Antibody Fv variants against an EthD family reductase

Target, an EthD family reductase from Actinomycetota: MDSFKAISCWSAPRPGEVEEFERHYWEVHVPLAAAIPGTVSLTLTRTDEGLEGAPPSYYRVAETVFESREALAAAMRTPQWAALRADAAVMHERFGVTLANGLGTPRPVELSAGG

Starting heavy and light chains, each numbered sequentially: VH: EVQLVQSGAEVKKPGASVKVSCKASGYDLSSYIMYWVRQAPGQGLEWIGEILPQFDDKNFNEKFKSRATLTVDTSTSTAYLELSSLRSEDTAVYYCARDFIFDYWGQGTLVTVSS VL: DIQMTQSPSSLSASVGDRVTITCKASQNIENFLAWFQQKPGKAPKGLIRSATTLESGVPSRFSGSGSGTDFTLTISSLQPEDFATYYCQQYDDYPLTFGQGTKVEIK

All structures and binding effects described here are predicted by computation rather than measured.

1. Light F32W gives a large predicted gain over the starting design. In CDR-L1, phenylalanine rests on target P79 alone, while tryptophan also covers Q80 and A83. Its broader ring probably buries more of this helix surface. This variant becomes the reference.

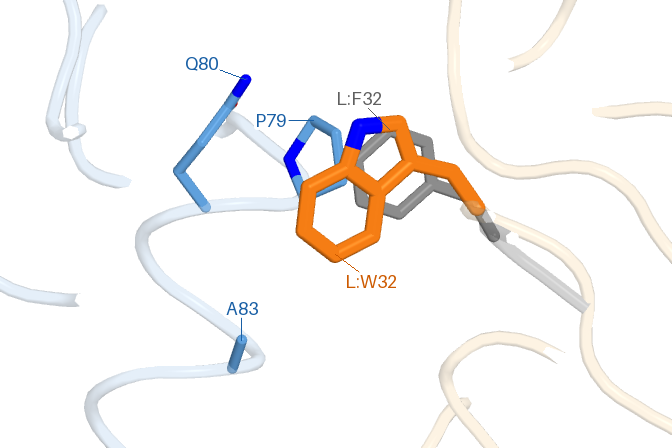
Light F32W beside target P79, Q80 and A83, with the old side chain gray, the new one orange and the target blue. Here and below, any dashes link polar atoms that lie close in one sampled model; the description keeps to bonds found in a majority of the models.

2. Heavy Y32W + F100I is predicted to be helpful. In CDR-H1, W32 lies against target R85 as tyrosine did. In CDR-H3, F100 has no stable contact in the reference, whereas isoleucine brushes target R77, T78, P79 and A82. Light R49 loses target A86. A broader ring against arginine or a better-fitting branched side chain could explain the gain. Both replacements are carried forward.

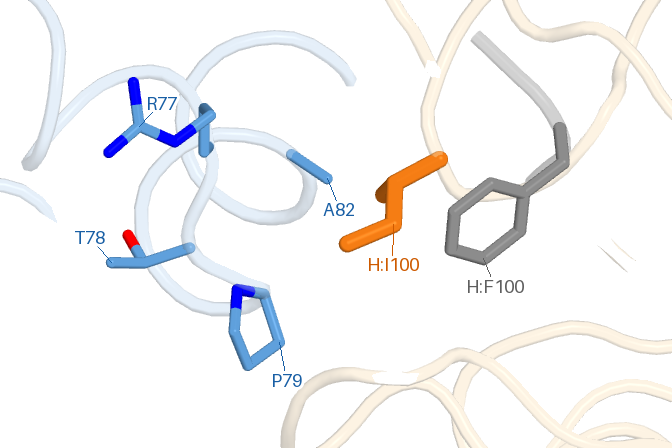
Heavy F100I with target R77, T78, P79 and A82.

3. For heavy L29F + I33T + D57A, the predicted effect is positive. CDR-H1 position 29 makes no lasting contact either way, and T33 keeps isoleucine's packing on target R77. In CDR-H2, A57 gives up a salt bridge to R77 and only grazes it and target A73. Light Y94 also loses its packing on R77. However, heavy L52 now reaches R77, I100 packs against target T78, and S31 hydrogen-bonds to target R85 through the backbone. The smaller side chains may let neighbors settle closer. This is the new reference.

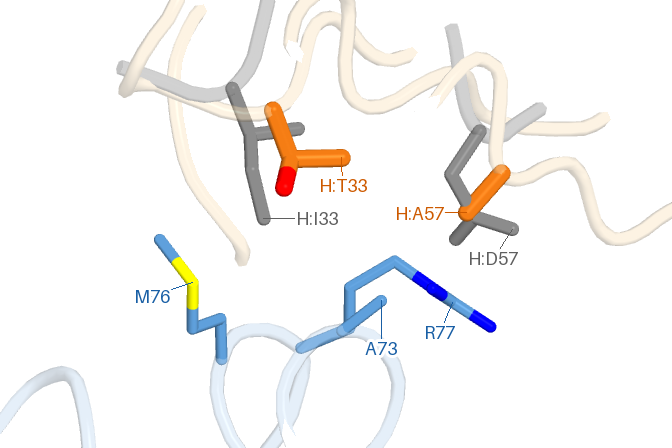
Heavy I33T + D57A with target A73, M76 and R77.

4. Heavy L52P + F55I + A57D, all in CDR-H2, brings a large predicted loss. L52 covers target A73, M76 and R77, but proline only skims M76. F55 spans target R69, L72, A73 and M76; isoleucine keeps R69 and L72 and reaches L103 instead of the others. D57 regains its salt bridge to R77 while heavy E50 loses its own, and heavy I100 leaves target T78 and P79. Weakened nonpolar packing seems to outweigh a few new contacts elsewhere. The reference stays.

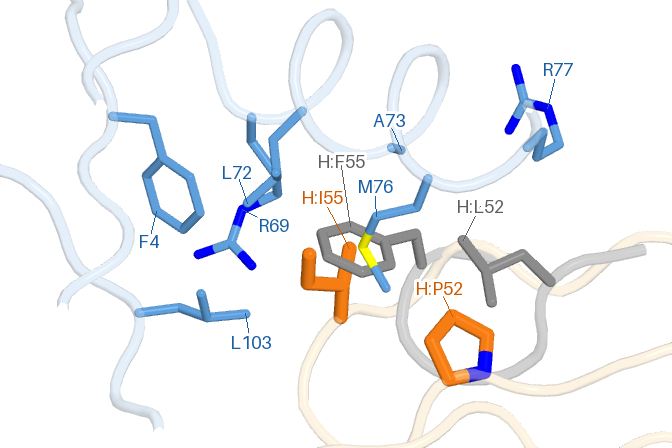
Heavy F55I + L52P with target R69, L72, A73, M76, R77 and L103.

5. Heavy E50W is predicted to be very harmful. In the reference, this CDR-H2 glutamate packs against target R77 and forms a salt bridge with it. Tryptophan leaves the complex without a reliable modelled arrangement, probably because it removes the complementary charge, adds too much bulk, or both. E50 is retained.

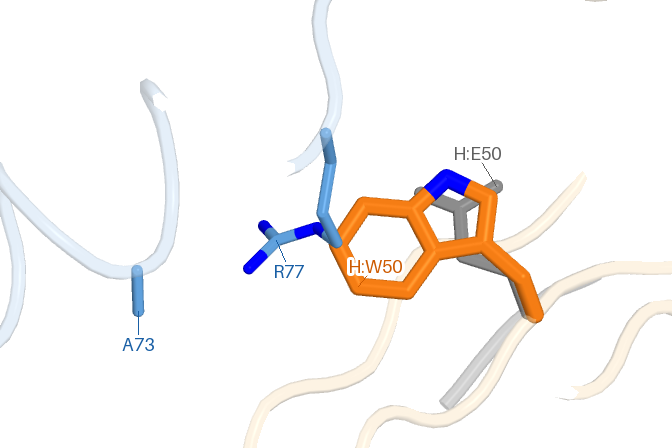
Heavy E50W overlaid on the reference pose, near target A73 and R77.

6. A large predicted loss follows heavy L52R + light Y94W. The reference has L52 against target A73, M76 and R77, and Y94 of CDR-L3 hydrogen-bonded to the R77 backbone. The variant cannot be placed with confidence and is dropped. Arginine might repel R77, and tryptophan lacks tyrosine's hydroxyl, but their effects cannot be separated.

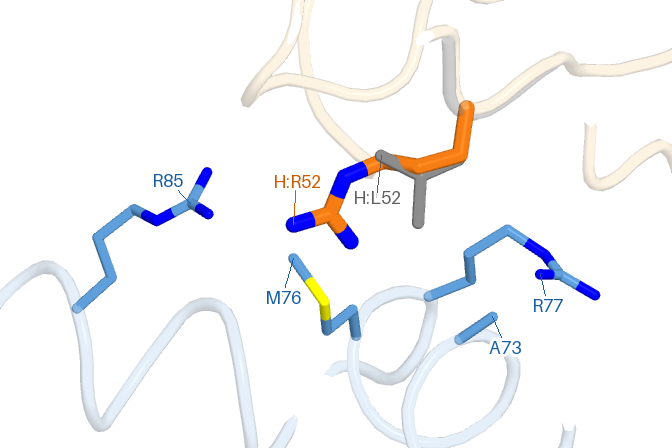
Heavy L52R overlaid on the reference pose, with target A73, M76, R77 and R85.

7. With heavy L52F + F55W, the predicted effect is strongly negative. The antibody sits differently, and both positions leave the target patch around A73 and M76. F52 now meets target R85, which W55 only grazes. The larger pair may not fit the original site, so the reference stands.

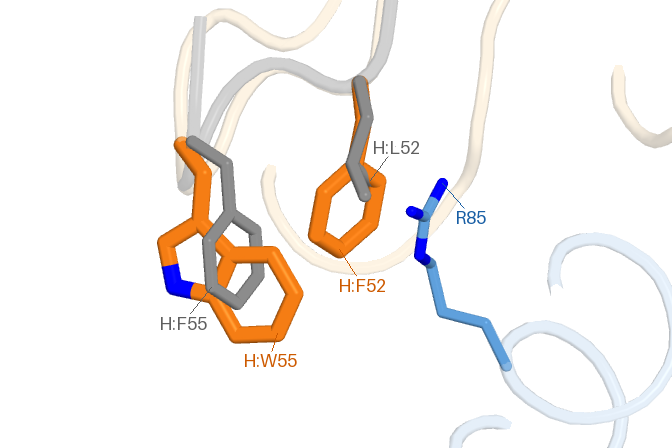
Heavy F55W + L52F near target R85, with the old binder overlaid on the new pose.

8. Heavy T33S + F55M is predicted to be harmful. Serine, a methyl group smaller than threonine, keeps only faint contact with target R77. Methionine preserves phenylalanine's partners, target R69, L72, A73 and M76, and adds a backbone hydrogen bond to R69, but heavy L52 loses A73. Looser packing at either site could be responsible. Neither replacement is kept.

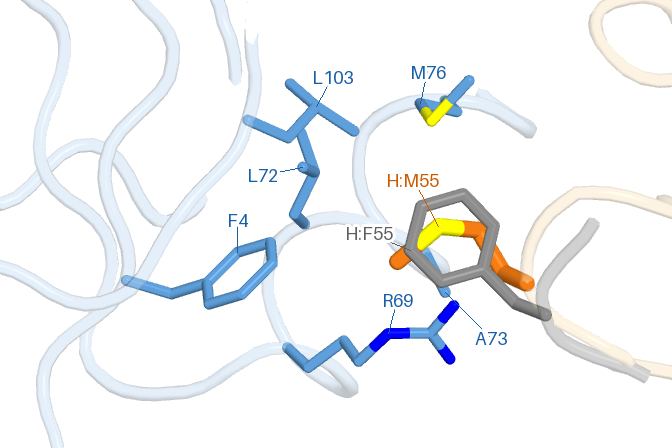
Heavy F55M with target R69, L72, A73 and M76.

9. Heavy F55Y produces a large predicted loss. Phenylalanine's packing against target R69, L72, A73 and M76 gives way to an uncertain placement of the antibody. The only addition is a hydroxyl, which suggests that this largely nonpolar site lacks room or a hydrogen-bond partner for it. F55 stays.

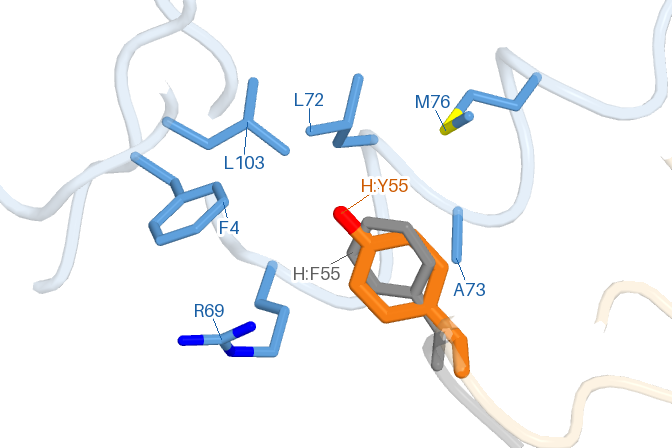
Heavy F55Y with target R69, L72, A73, M76 and L103.

10. Heavy F55Y + light Y94F is predicted to be strongly harmful. The binding geometry changes, and Y55 holds none of phenylalanine's contacts. F94 trades the hydrogen bond to the target R77 backbone for packing on R77, T78 and P79. This does not make up for F55Y, already unfavorable alone, and the variant is discarded.

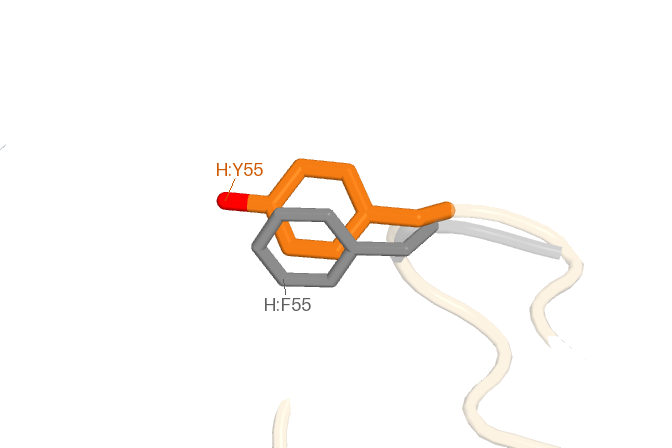
Heavy F55Y with the old binder overlaid on the new pose and no target residue close enough to draw.

11. The predicted effect of heavy I100V + light D92N is sharply negative. Isoleucine packs against target T78 and P79, whereas the shorter valine only brushes them and A82. In CDR-L3, position 92 loses its charge but grazes P79 as before. Reduced reach may contribute, though the contacts do not explain so large a drop. The reference is unchanged.

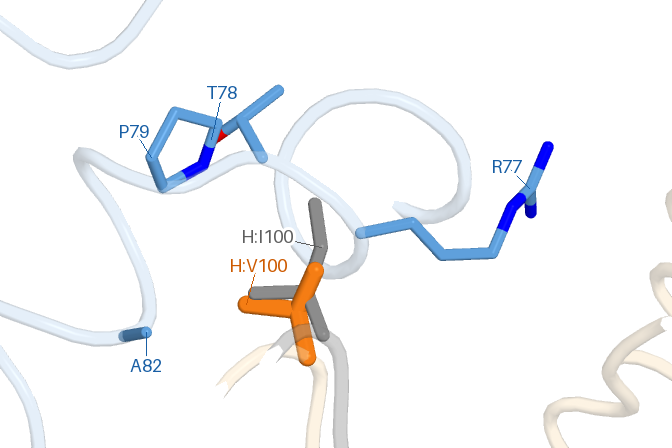
Heavy I100V with target R77, T78, P79 and A82.

12. Heavy S31R + F55Y + light Y91L results in a large predicted loss. No dependable pose emerges. In the reference, S31 has a backbone hydrogen bond with target R85, F55 covers the patch around target L72, and Y91 of CDR-L3 rests on target P79. F55Y alone could account for the result, so little is learned about the other replacements. None is adopted.

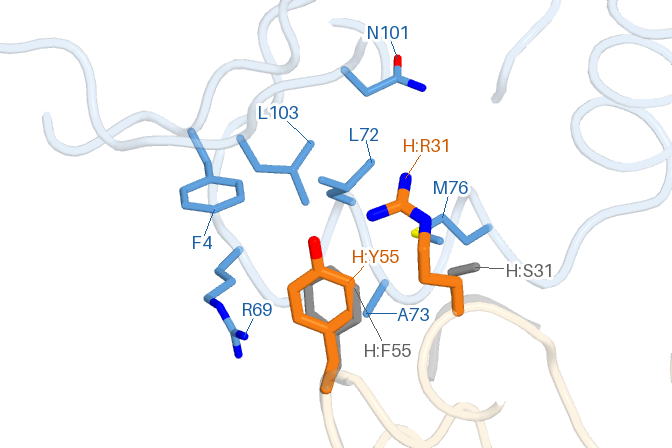
Heavy F55Y + S31R overlaid on the reference pose, with target R69, L72, A73, M76 and N101.

13. Heavy Y35L + I100V carries a predicted loss. Y35 of CDR-H1 lightly touches target R77, while leucine has no lasting contact. Valine again replaces firm packing on target T78 and P79 with glancing contacts, and heavy E50 loses its packing on R77. The smaller side chains probably support this loop less well. The reference holds.

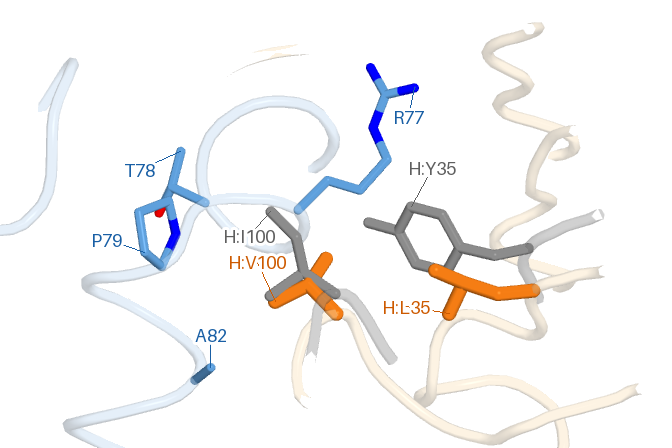
Heavy I100V + Y35L with target R77, T78, P79 and A82.

14. Heavy L52V + light W32Y is predicted to be very harmful. Valine keeps target M76 and R77 but no longer reaches A73. Tyrosine keeps target P79 but gives up Q80 and A83, much like the starting phenylalanine. Reduced coverage on both helices is a likely cause, and both replacements are set aside.

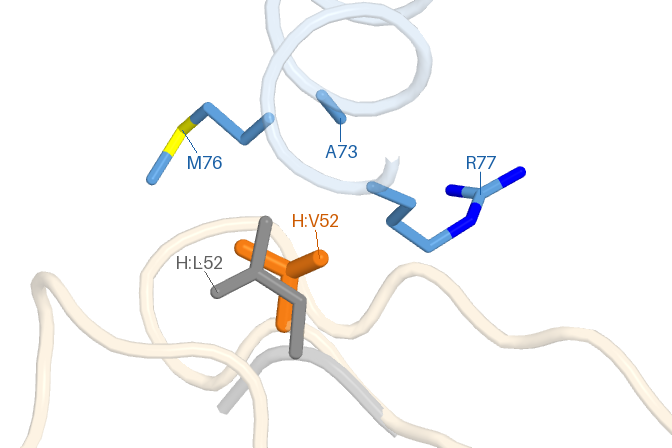
Heavy L52V with target A73, M76 and R77.

15. For heavy W32L + E50V + light Y91H, the predicted effect is strongly negative. The model finds no trustworthy arrangement. The variant alters the rings lying on target R85 and P79 and removes the acid paired with target R77. Any of these could matter, and the reference remains.

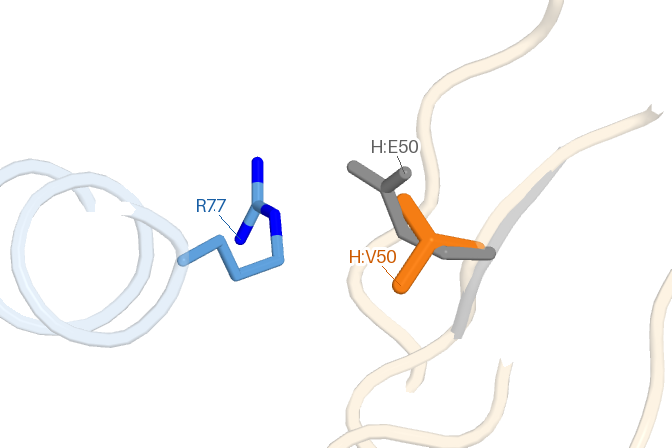
Heavy E50V overlaid on the reference pose, beside target R77.

16. Heavy F55V + light W32I leads to a large predicted loss. The aromatic rings that cover target R69, L72, A73 and M76, and P79, Q80 and A83, respectively, become smaller branched groups, and the pose is uncertain. Nonpolar character without the breadth of these rings appears insufficient. Both rings are retained.

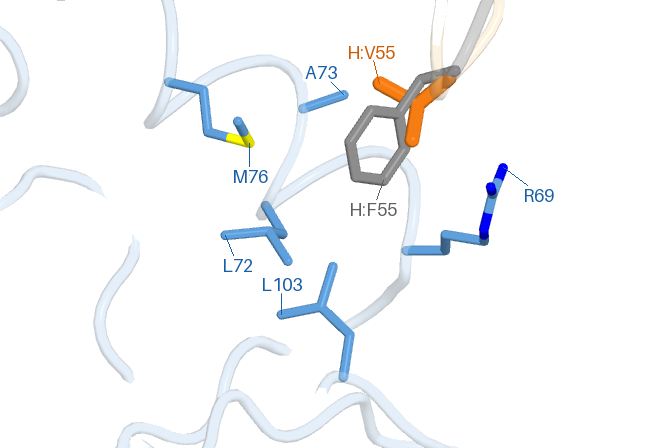
Heavy F55V overlaid on the reference pose, with target R69, L72, A73 and M76.

17. Heavy D99N + light W32Y is predicted to be highly harmful. CDR-H3 position 99 grazes target A82 with either residue. Tyrosine packs on target P79 and Q80 and hydrogen-bonds to Q80, but misses tryptophan's A83 contact. Heavy S31 gains a hydrogen bond to target R85, while E50 and I100 lose packing on target R77 and T78, respectively. The new bonds apparently do not offset the lost packing or charge, so the reference stays.

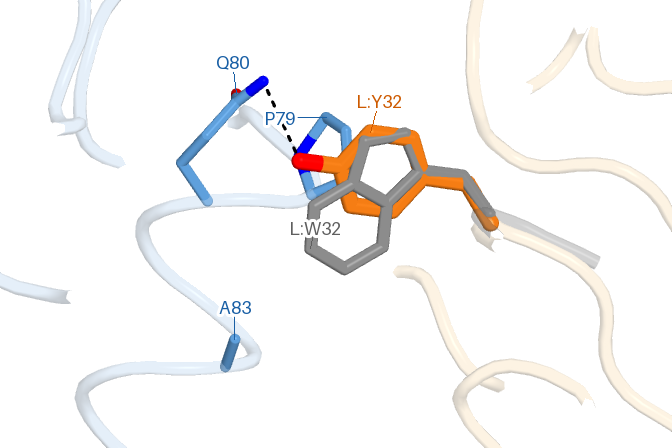
Light W32Y with target P79, Q80 and A83.

18. Heavy E50Y + F55I + light D92Q gives a large predicted loss. The binding geometry is unresolved. Position 92 has only marginal contact with target P79 in the reference, so losing the salt bridge to target R77 and the ring against L72 and M76 seems the likelier cause. The variant is not kept.

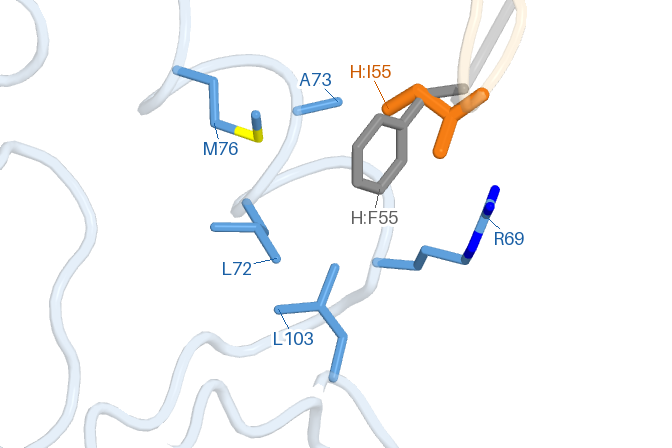
Heavy F55I overlaid on the reference pose, with target R69, L72, A73 and M76.

The best design is variant 3, which carries light F32W and heavy L29F + Y32W + I33T + D57A + F100I. It has a confidently modelled interface and a large predicted gain over the start.

Final sequences: VH: EVQLVQSGAEVKKPGASVKVSCKASGYDFSSWTMYWVRQAPGQGLEWIGEILPQFDAKNFNEKFKSRATLTVDTSTSTAYLELSSLRSEDTAVYYCARDIIFDYWGQGTLVTVSS VL: DIQMTQSPSSLSASVGDRVTITCKASQNIENWLAWFQQKPGKAPKGLIRSATTLESGVPSRFSGSGSGTDFTLTISSLQPEDFATYYCQQYDDYPLTFGQGTKVEIK

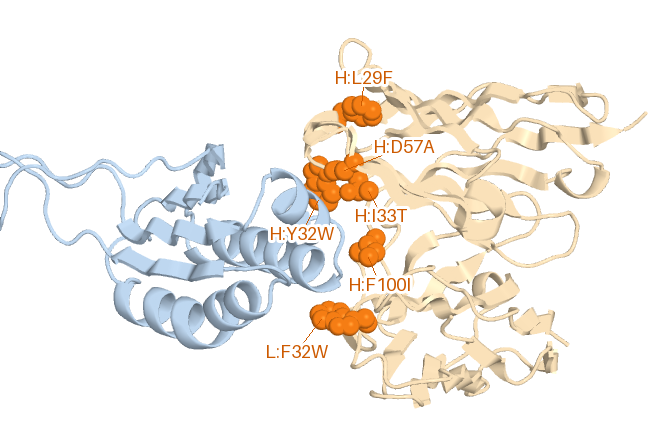
The final complex, with the target pale blue, the binder pale orange and side chains that differ from the start as orange spheres.

The predictions favor close packing along the target from R69 to R85, with an acidic partner for R77. The best-supported choices, each tested alone, are tryptophan at light 32 over target P79, Q80 and A83; phenylalanine at heavy 55 against target R69, L72, A73 and M76; and glutamate at heavy 50 beside target R77.

Combined replacements suggest keeping medium-sized aliphatic side chains at heavy L52, against target A73, M76 and R77, and at heavy I100, against target T78 and P79. The final interface also uses heavy T33 on target R77, heavy W32 on R85, light Y91 on P79 and light Y94 bonded to the R77 backbone, plus backbone hydrogen bonds from heavy S31 and Q54. A salt bridge from heavy 57 appears dispensable.

The predictions disfavor a hydroxyl on the heavy 55 ring and a bulky, uncharged residue at heavy 50. With less certainty, they also argue against shrinking light 32 or heavy 55 or 100, changing the size of heavy 52, and trading broad packing for an extra hydrogen bond.